The target is UPF0235 protein A3F66_03150, from candidate division TM6 bacterium RIFCSPHIGHO2_12_FULL_32_22; the sequence used here may be a single domain of it.

Target sequence: MPIILDIKVFPNSGKQEFKIDNDQLKCYLKSSPEKGKANQELIKMLSKQLNLGQFNFSILSGMTTRLKKVRVNTDLSLDEVLKRLNGAL

The site combines strand residues Ile4, Leu5, Asp6, Ile20 and Leu25, the loop residue Asp23, and helix residues Leu78, Asp79, Leu82 and Asn86. The binder is a 113-residue nanobody, numbered sequentially rather than by an antibody scheme.

Starting design: QVQLVESGGGLVQPGRSLRLSCAASGYTLGTYKIAWYRQAPGKQRELVASIGILGKTNYADSVKGRFTISRDNGKNTVYLQMNSLKPEDTAVYYCNVGSLGYWGQGTQVTVSS

Predicted complex (target, then binder):
Amino acid sequence: MPIILDIKVFPNSGKQEFKIDNDQLKCYLKSSPEKGKANQELIKMLSKQLNLGQFNFSILSGMTTRLKKVRVNTDLSLDEVLKRLNGAL
Amino acid sequence: QVQLVESGGGLVQPGRSLRLSCAASGYTLGTYKIAWYRQAPGKQRELVASIGILGKTNYADSVKGRFTISRDNGKNTVYLQMNSLKPEDTAVYYCNVGSLGYWGQGTQVTVSS
């Protein structure tokens, strides 16, 4: 069953990290916000952190904004996904 | 279309309990901080309770010990368990995703003899 993640992306941050705080799931990444670059880096970071091939991820909305909806094709629960992303810290 | 839908309101006697539900389509509520607000006639909306992504909760002083906010990510639903209800709890209760500015239409809770 696919999961949809709502992620706030911070480009040009000089680092690659997921951060979960009380308000949002955040992703800090190095790429500029130029079309496609930040999105590709986000997918690569998710792929690595969740140990899923990049084909399992697609950007559903927010292609040009910081708040992105990412579809994740996985059998993992949302709670397990959030745990893995939180563990990257 | 994405909408927040509150349910579970009603008319109850003082001292009784209600459980409110907040459900959404098109949003994964577990990736946001979710809050319950309430608004009594002639008053400003006030925060009642909130729950963060990692489960940290916060409560208004007037409801501490009586209300419990919780989340079921498997059902994409947030709950407000309201125990020991008082007439002062009478209000329309709204579910809110603050980071997106989204509100439901609200559910009426009336506590009266």

The effect of each substitution is inferred from computer-predicted structures, so neither structures nor outcomes are measured.

At the start, the binder's CDR1 loop lies against the target's Ile4, Leu5 and Asp6 and also reaches Asn22, Asp23, Lys69 and Leu78. CDR2 meets the stretch from Ile20 to Gln24, along with Leu82, while framework residue Asn73 touches Leu78 and hydrogen-bonds to Asp79. Each step makes one substitution in the parent, the best design so far.

Step 1. Does Leu100→Thr, in CDR3, compromise binding?

Result: Yes, predicted binding is weaker, and the parent stays. Leu100 only grazes the target's Leu67, and the smaller, more polar threonine makes no lasting contact. In CDR2, Gly52 loses its backbone hydrogen bond to the target's Asn22, and Ile53 loses touch with Leu82. The leucine may matter indirectly, by influencing how the binder sits.

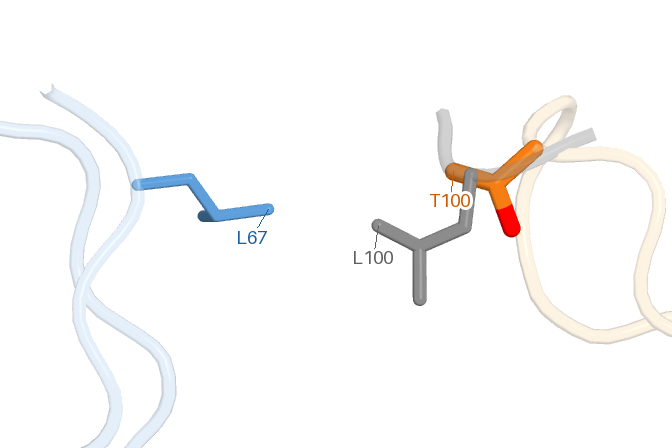
Leu100→Thr near the target's Leu67, with the old side chain in gray, the new one in orange and target residues in blue. In every panel, a dashed line is a polar contact in that particular model; the text goes by what most predictions agree on, which may be fewer bonds.

Step 2. Would Lys33→Ile, in CDR1, count as an affinity-maturing change?

Result: No, predicted affinity erodes sharply, and the substitution is dropped. Lys33 rests against the target's Asn22 and Asp23, holding Asp23 through both a salt bridge and a backbone-to-backbone hydrogen bond. With isoleucine, the model cannot place the binder reliably. A branched, uncharged side chain is probably a poor neighbor for this acidic loop.

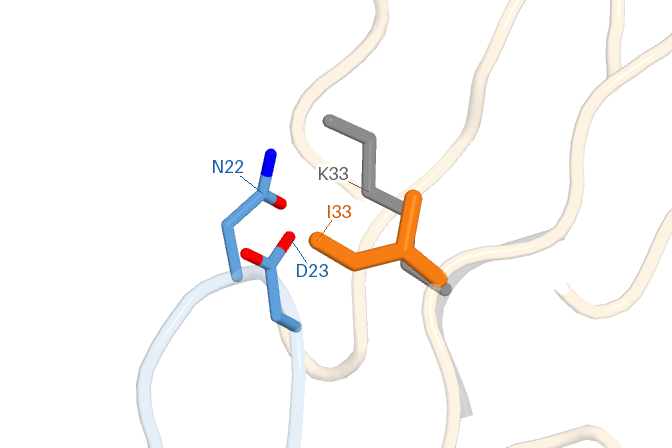
Lys33→Ile beside the target's Asn22 and Asp23, with the variant laid onto the earlier design's pose.

Step 3. Is the Lys33→Arg variant worth pursuing?

Result: Not for binding, which is predicted to be about the same, so lysine stays. Arginine keeps the contact and salt bridge with the target's Asp23, though not the backbone hydrogen bond. Positions 33, 52 and 56 of the binder all let go of Asn22 at no evident net cost. Preserving a long, positive side chain seems to be enough here.

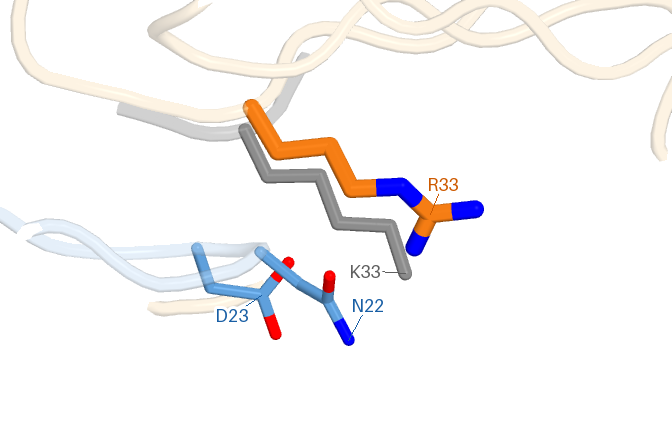
Lys33→Arg with the target's Asn22 and Asp23.

Step 4. Which binds more strongly, the parent or its CDR2 variant Ile53→His?

Result: The parent, by a wide predicted margin, and it is kept. Ile53 nestles among the target's Ile20, Asp23, Gln24 and Leu82, and its backbone hydrogen-bonds to that of Asn22. The histidine variant has no dependable binding position. A flat, polar ring likely fits poorly where an aliphatic side chain meets the hydrophobic Ile20 and Leu82.

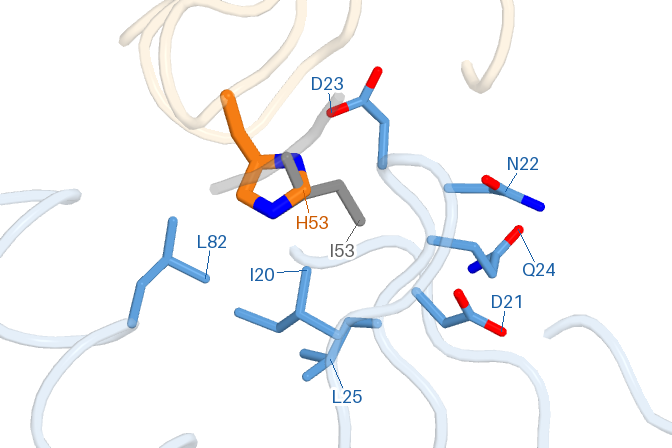
Ile53→His among the target's residues Ile20 through Leu25 and Leu82.

Step 5. Briefly, what does Gly52→Ser in CDR2 do to binding?

Result: Little or nothing, by prediction, and glycine is retained. The backbone of Gly52 hydrogen-bonds to the target's Asn22, whereas serine merely brushes that residue. The binder's Ile53 loses its hydrogen bond to Asn22, Lys56 loses its contact there, and Lys33 loses its salt bridge to Asp23. A small side chain appears tolerable, and these particular interactions look dispensable.

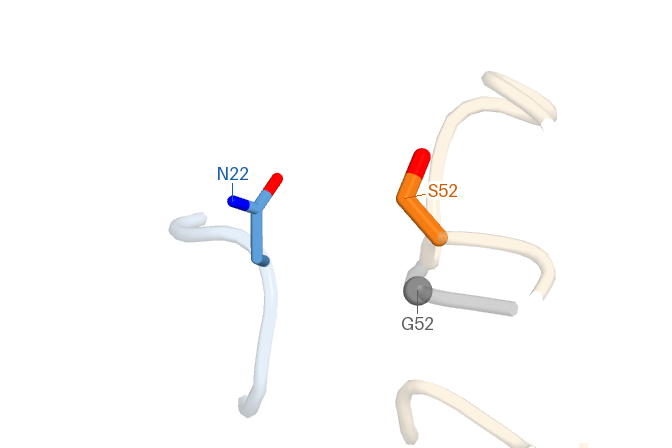
Gly52→Ser next to the target's Asn22.

Step 6. Does Leu100→Pro compromise binding?

Result: Yes, the model expects weaker binding, so the parent stands. Proline skims the target's Leu67 much as leucine does. The hydrogen bond from the binder's Gly52 to Asn22 disappears, but it also does so harmlessly in steps 3 and 5, so the contacts do not explain the decline. Both proline and threonine may alter the shape of CDR3.

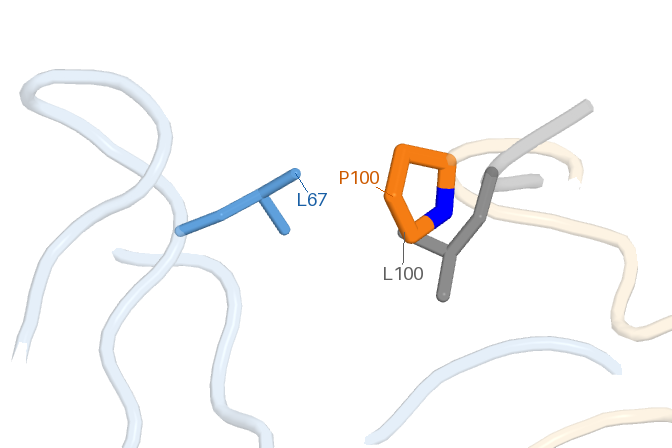
Leu100→Pro near the target's Leu67.

Step 7. Would Gly30→Asn, in CDR1, be considered affinity-maturing?

Result: No, computed affinity falls steeply, and glycine stays. Gly30 makes only glancing contact with the target's Leu78 and Leu82, yet the asparagine variant yields no trustworthy complex. There may be no room for a polar side chain against these leucines, or the loop may need a backbone conformation that glycine adopts most easily.

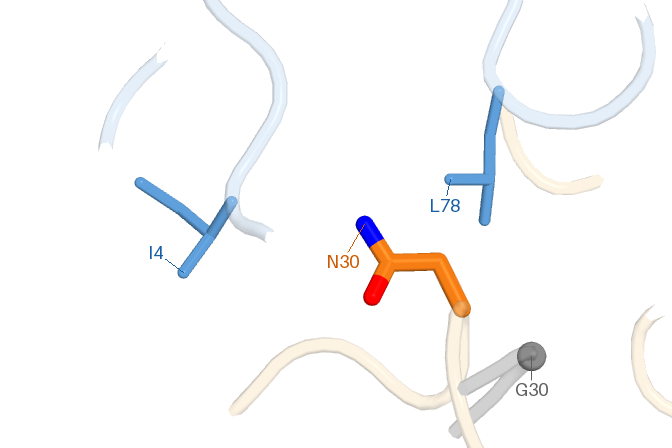
Gly30→Asn with the target's Ile4 and Leu78.

Step 8. Is Thr31→Met, in CDR1, worth pursuing for binding?

Result: Yes, it is predicted to bind better and becomes the parent. Thr31 touches only the target's Leu5. Methionine keeps that contact and extends to Asp6, Leu25, Leu78 and Leu82, its long, flexible, nonpolar side chain plausibly filling a leucine-lined space between strands and helix.

The interface adjusts elsewhere too. The binder's Ile53 gains a backbone hydrogen bond to Asp23, while Tyr27 leaves Lys69, Gly52 loses its bond to Asn22, and Lys33 gives up its salt bridge but remains against Asp23.

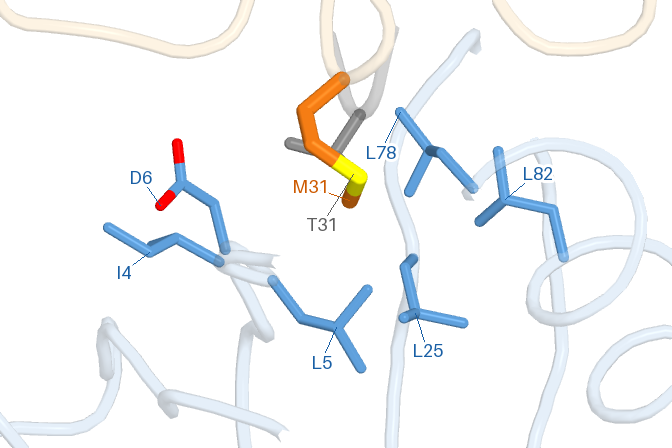
Thr31→Met amid the target's Ile4, Leu5, Asp6, Leu25, Leu78 and Leu82.

Step 9. Rank Met31→Gln against the new parent: which binds more strongly?

Result: The parent is predicted to be far stronger, so methionine stays. Glutamine still lies against the target's Leu5 and Asp6 and adds hydrogen bonds to the backbone of Ile4 and Asp6. However, it no longer meets Leu25, Leu78 or Leu82, and the binder's Ile53 loses its hydrogen bond to Asp23. In this variant, the new bonds apparently fail to offset the combined losses.

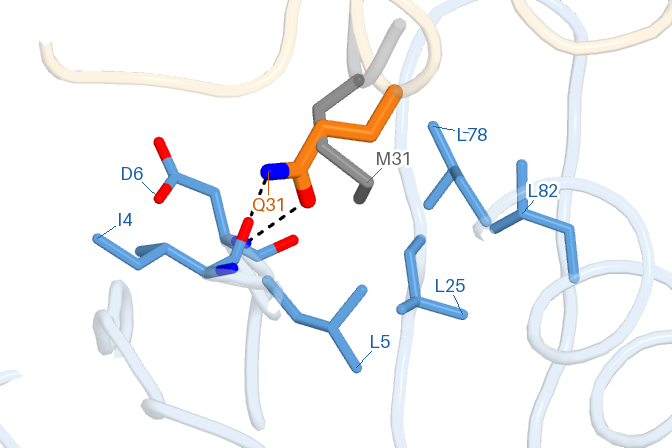
Met31→Gln with the target's Ile4, Leu5, Asp6, Leu25, Leu78 and Leu82.

Step 10. In brief, how does Met31→Asn affect binding?

Result: There is essentially no predicted effect, and the parent is unchanged. Asparagine makes the same target contacts as glutamine and likewise gives up Leu25, Leu78 and Leu82. This time, though, the binder's Ile53 keeps its bond to Asp23, and Leu54 gains contact with Leu82. The shorter amide may reach the strand backbone without disturbing CDR2. Lost hydrophobic contact at position 31 therefore cannot, by itself, explain the glutamine result.

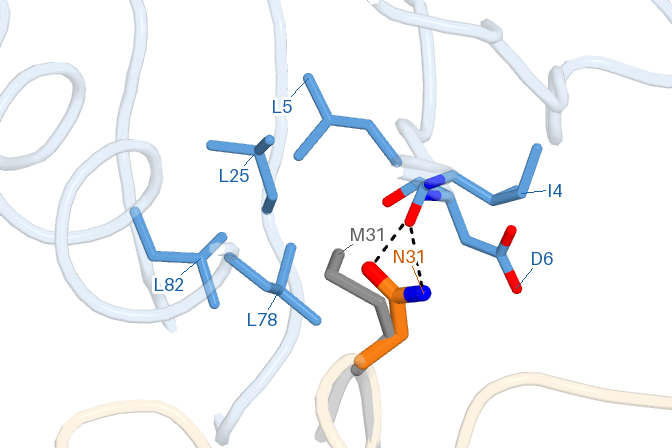
Met31→Asn with the target's Ile4, Leu5, Asp6, Leu25, Leu78 and Leu82.

Step 11. Does Tyr27→Phe, in CDR1, compromise binding?

Result: It doesn't; predicted binding strengthens, and this variant becomes the parent, carrying Met31 with it. The substitution removes a hydroxyl group and keeps the aromatic ring. Neither Tyr27, in the Met31 design, nor Phe27 touches the target consistently, so contacts offer no explanation. Phenylalanine might help CDR1 settle against the nanobody's own core.

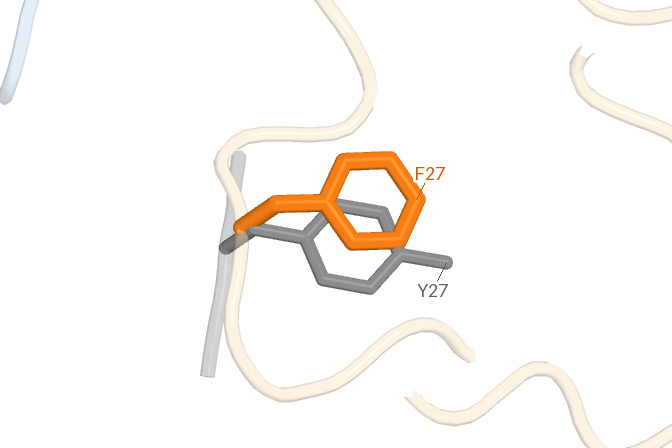
Tyr27→Phe, with no target residue close enough to be drawn.

Step 12. Would Gly52→Lys count as affinity maturation?

Result: No, modelled affinity declines, and the substitution is set aside. In this parent, Gly52 lightly touches the target's Asp23. Lysine might seem a natural partner for that acid, but it forms no stable contact, and the neighboring Ile53 loses its backbone hydrogen bond to Asp23. Since serine was tolerated earlier, lysine's bulk or charge may be what unsettles CDR2.

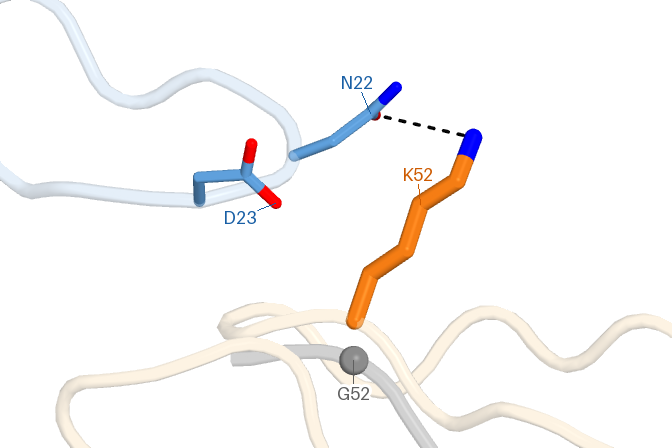
Gly52→Lys near the target's Asn22 and Asp23.

Step 13. Is Lys33→Arg worth pursuing in the current parent?

Result: Not for binding, where the prediction is roughly level, so lysine remains. Lys33 now leans on the target's Asp23 without a salt bridge. Arginine keeps that contact and restores the bridge, with no clear benefit. Salt bridges on a protein surface often add little, because the charges already interact well with water.

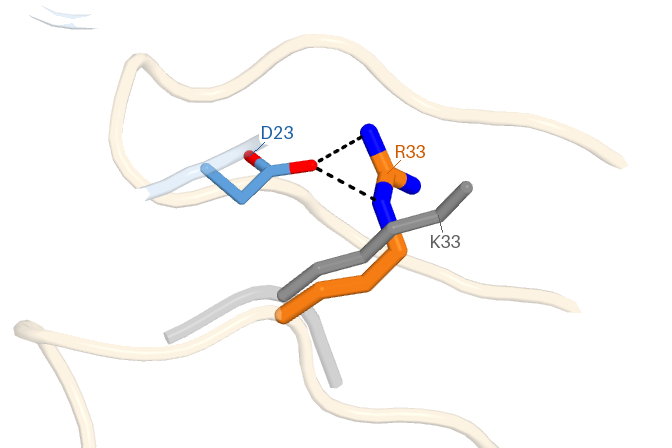
Lys33→Arg beside the target's Asp23.

Step 14. Between Lys33→Tyr and the parent, which holds the target more strongly?

Result: The parent is expected to bind much more strongly and is kept. Tyrosine retains lysine's contact with the target's Asp23 and adds Asn22. The binder's Ile53 also picks up Asn22, but loses its backbone hydrogen bond to Asp23, so broader contact is no guarantee of a better design. Taken with isoleucine and arginine, this suggests that position 33 needs positive charge, flexibility or both, even without a steady salt bridge.

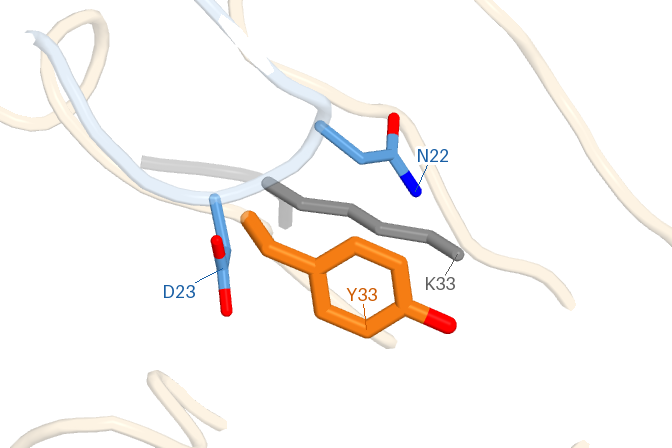
Lys33→Tyr with the target's Asn22 and Asp23.

Step 15. Briefly, what does Ile53→Arg mean for binding?

Result: It severely impairs predicted binding, and isoleucine stays. Ile53 sits against the target's Asp23 and Leu82, with a backbone hydrogen bond to Asp23. With arginine, the model finds no convincing arrangement of the pair. As with histidine, a larger polar group seems unsuited to the space beside Leu82, despite the nearby acid.

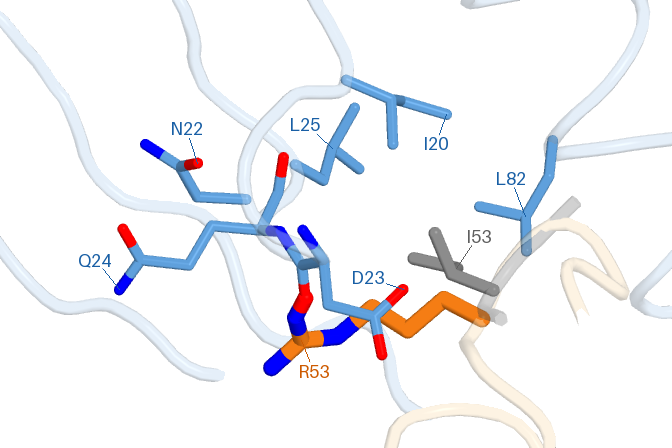
Ile53→Arg among the target's Ile20, Asn22, Asp23, Gln24, Leu25 and Leu82.

Step 16. Does Asn58→Lys, in CDR2, compromise binding?

Result: No, predicted binding is intact, though no better, so the parent stays. Neither asparagine nor lysine makes sustained contact with the target. The added charge probably sits too far from the interface to matter.

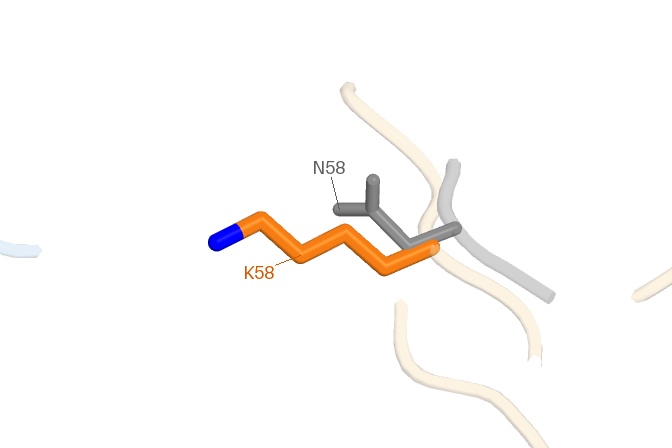
Asn58→Lys, with no target residue near enough to be shown.

The best design overall carries Thr31→Met and Tyr27→Phe. It is predicted to bind far better than the starting design, although confidence in its modelled interface is only moderate.

Final design: QVQLVESGGGLVQPGRSLRLSCAASGFTLGMYKIAWYRQAPGKQRELVASIGILGKTNYADSVKGRFTISRDNGKNTVYLQMNSLKPEDTAVYYCNVGSLGYWGQGTQVTVSS

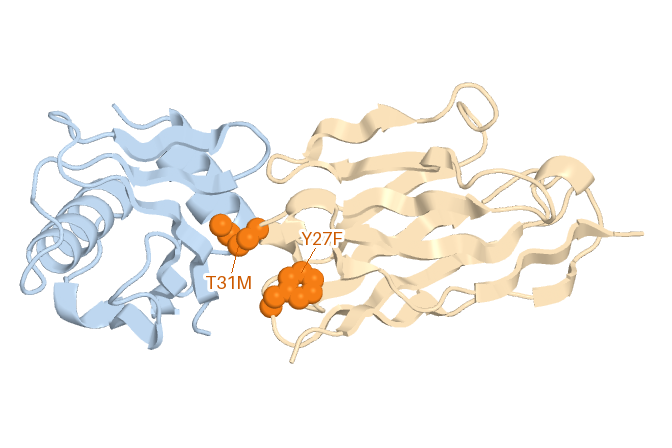
The whole final complex, with the target in pale blue, the binder in pale orange and the side chains that differ from the start as orange spheres.

For this target, the predictions favor an interface carried by CDR1 and CDR2. Methionine at binder position 31 reaches the target's Leu5, Leu25, Leu78 and Leu82, and asparagine does about as well by hydrogen-bonding to the strand backbone. Position 53 favors the hydrophobic isoleucine, set against Leu82 with its backbone bonded to Asp23. Position 33 favors a long, positive side chain, lysine or arginine, beside Asp23.

Supporting contacts, never varied here, come from the binder's Thr28 to the target's Ile4 backbone, Tyr32 to Asp6, Leu54 to Ile20, and Asn73 to Leu78 and Asp79. Among positions with little or no target contact, the predictions favor phenylalanine at 27, glycine at 30, a small residue at 52 and leucine at 100. They advise against asparagine at 30, glutamine at 31, isoleucine or tyrosine at 33, lysine at 52, histidine or arginine at 53, and threonine or proline at 100.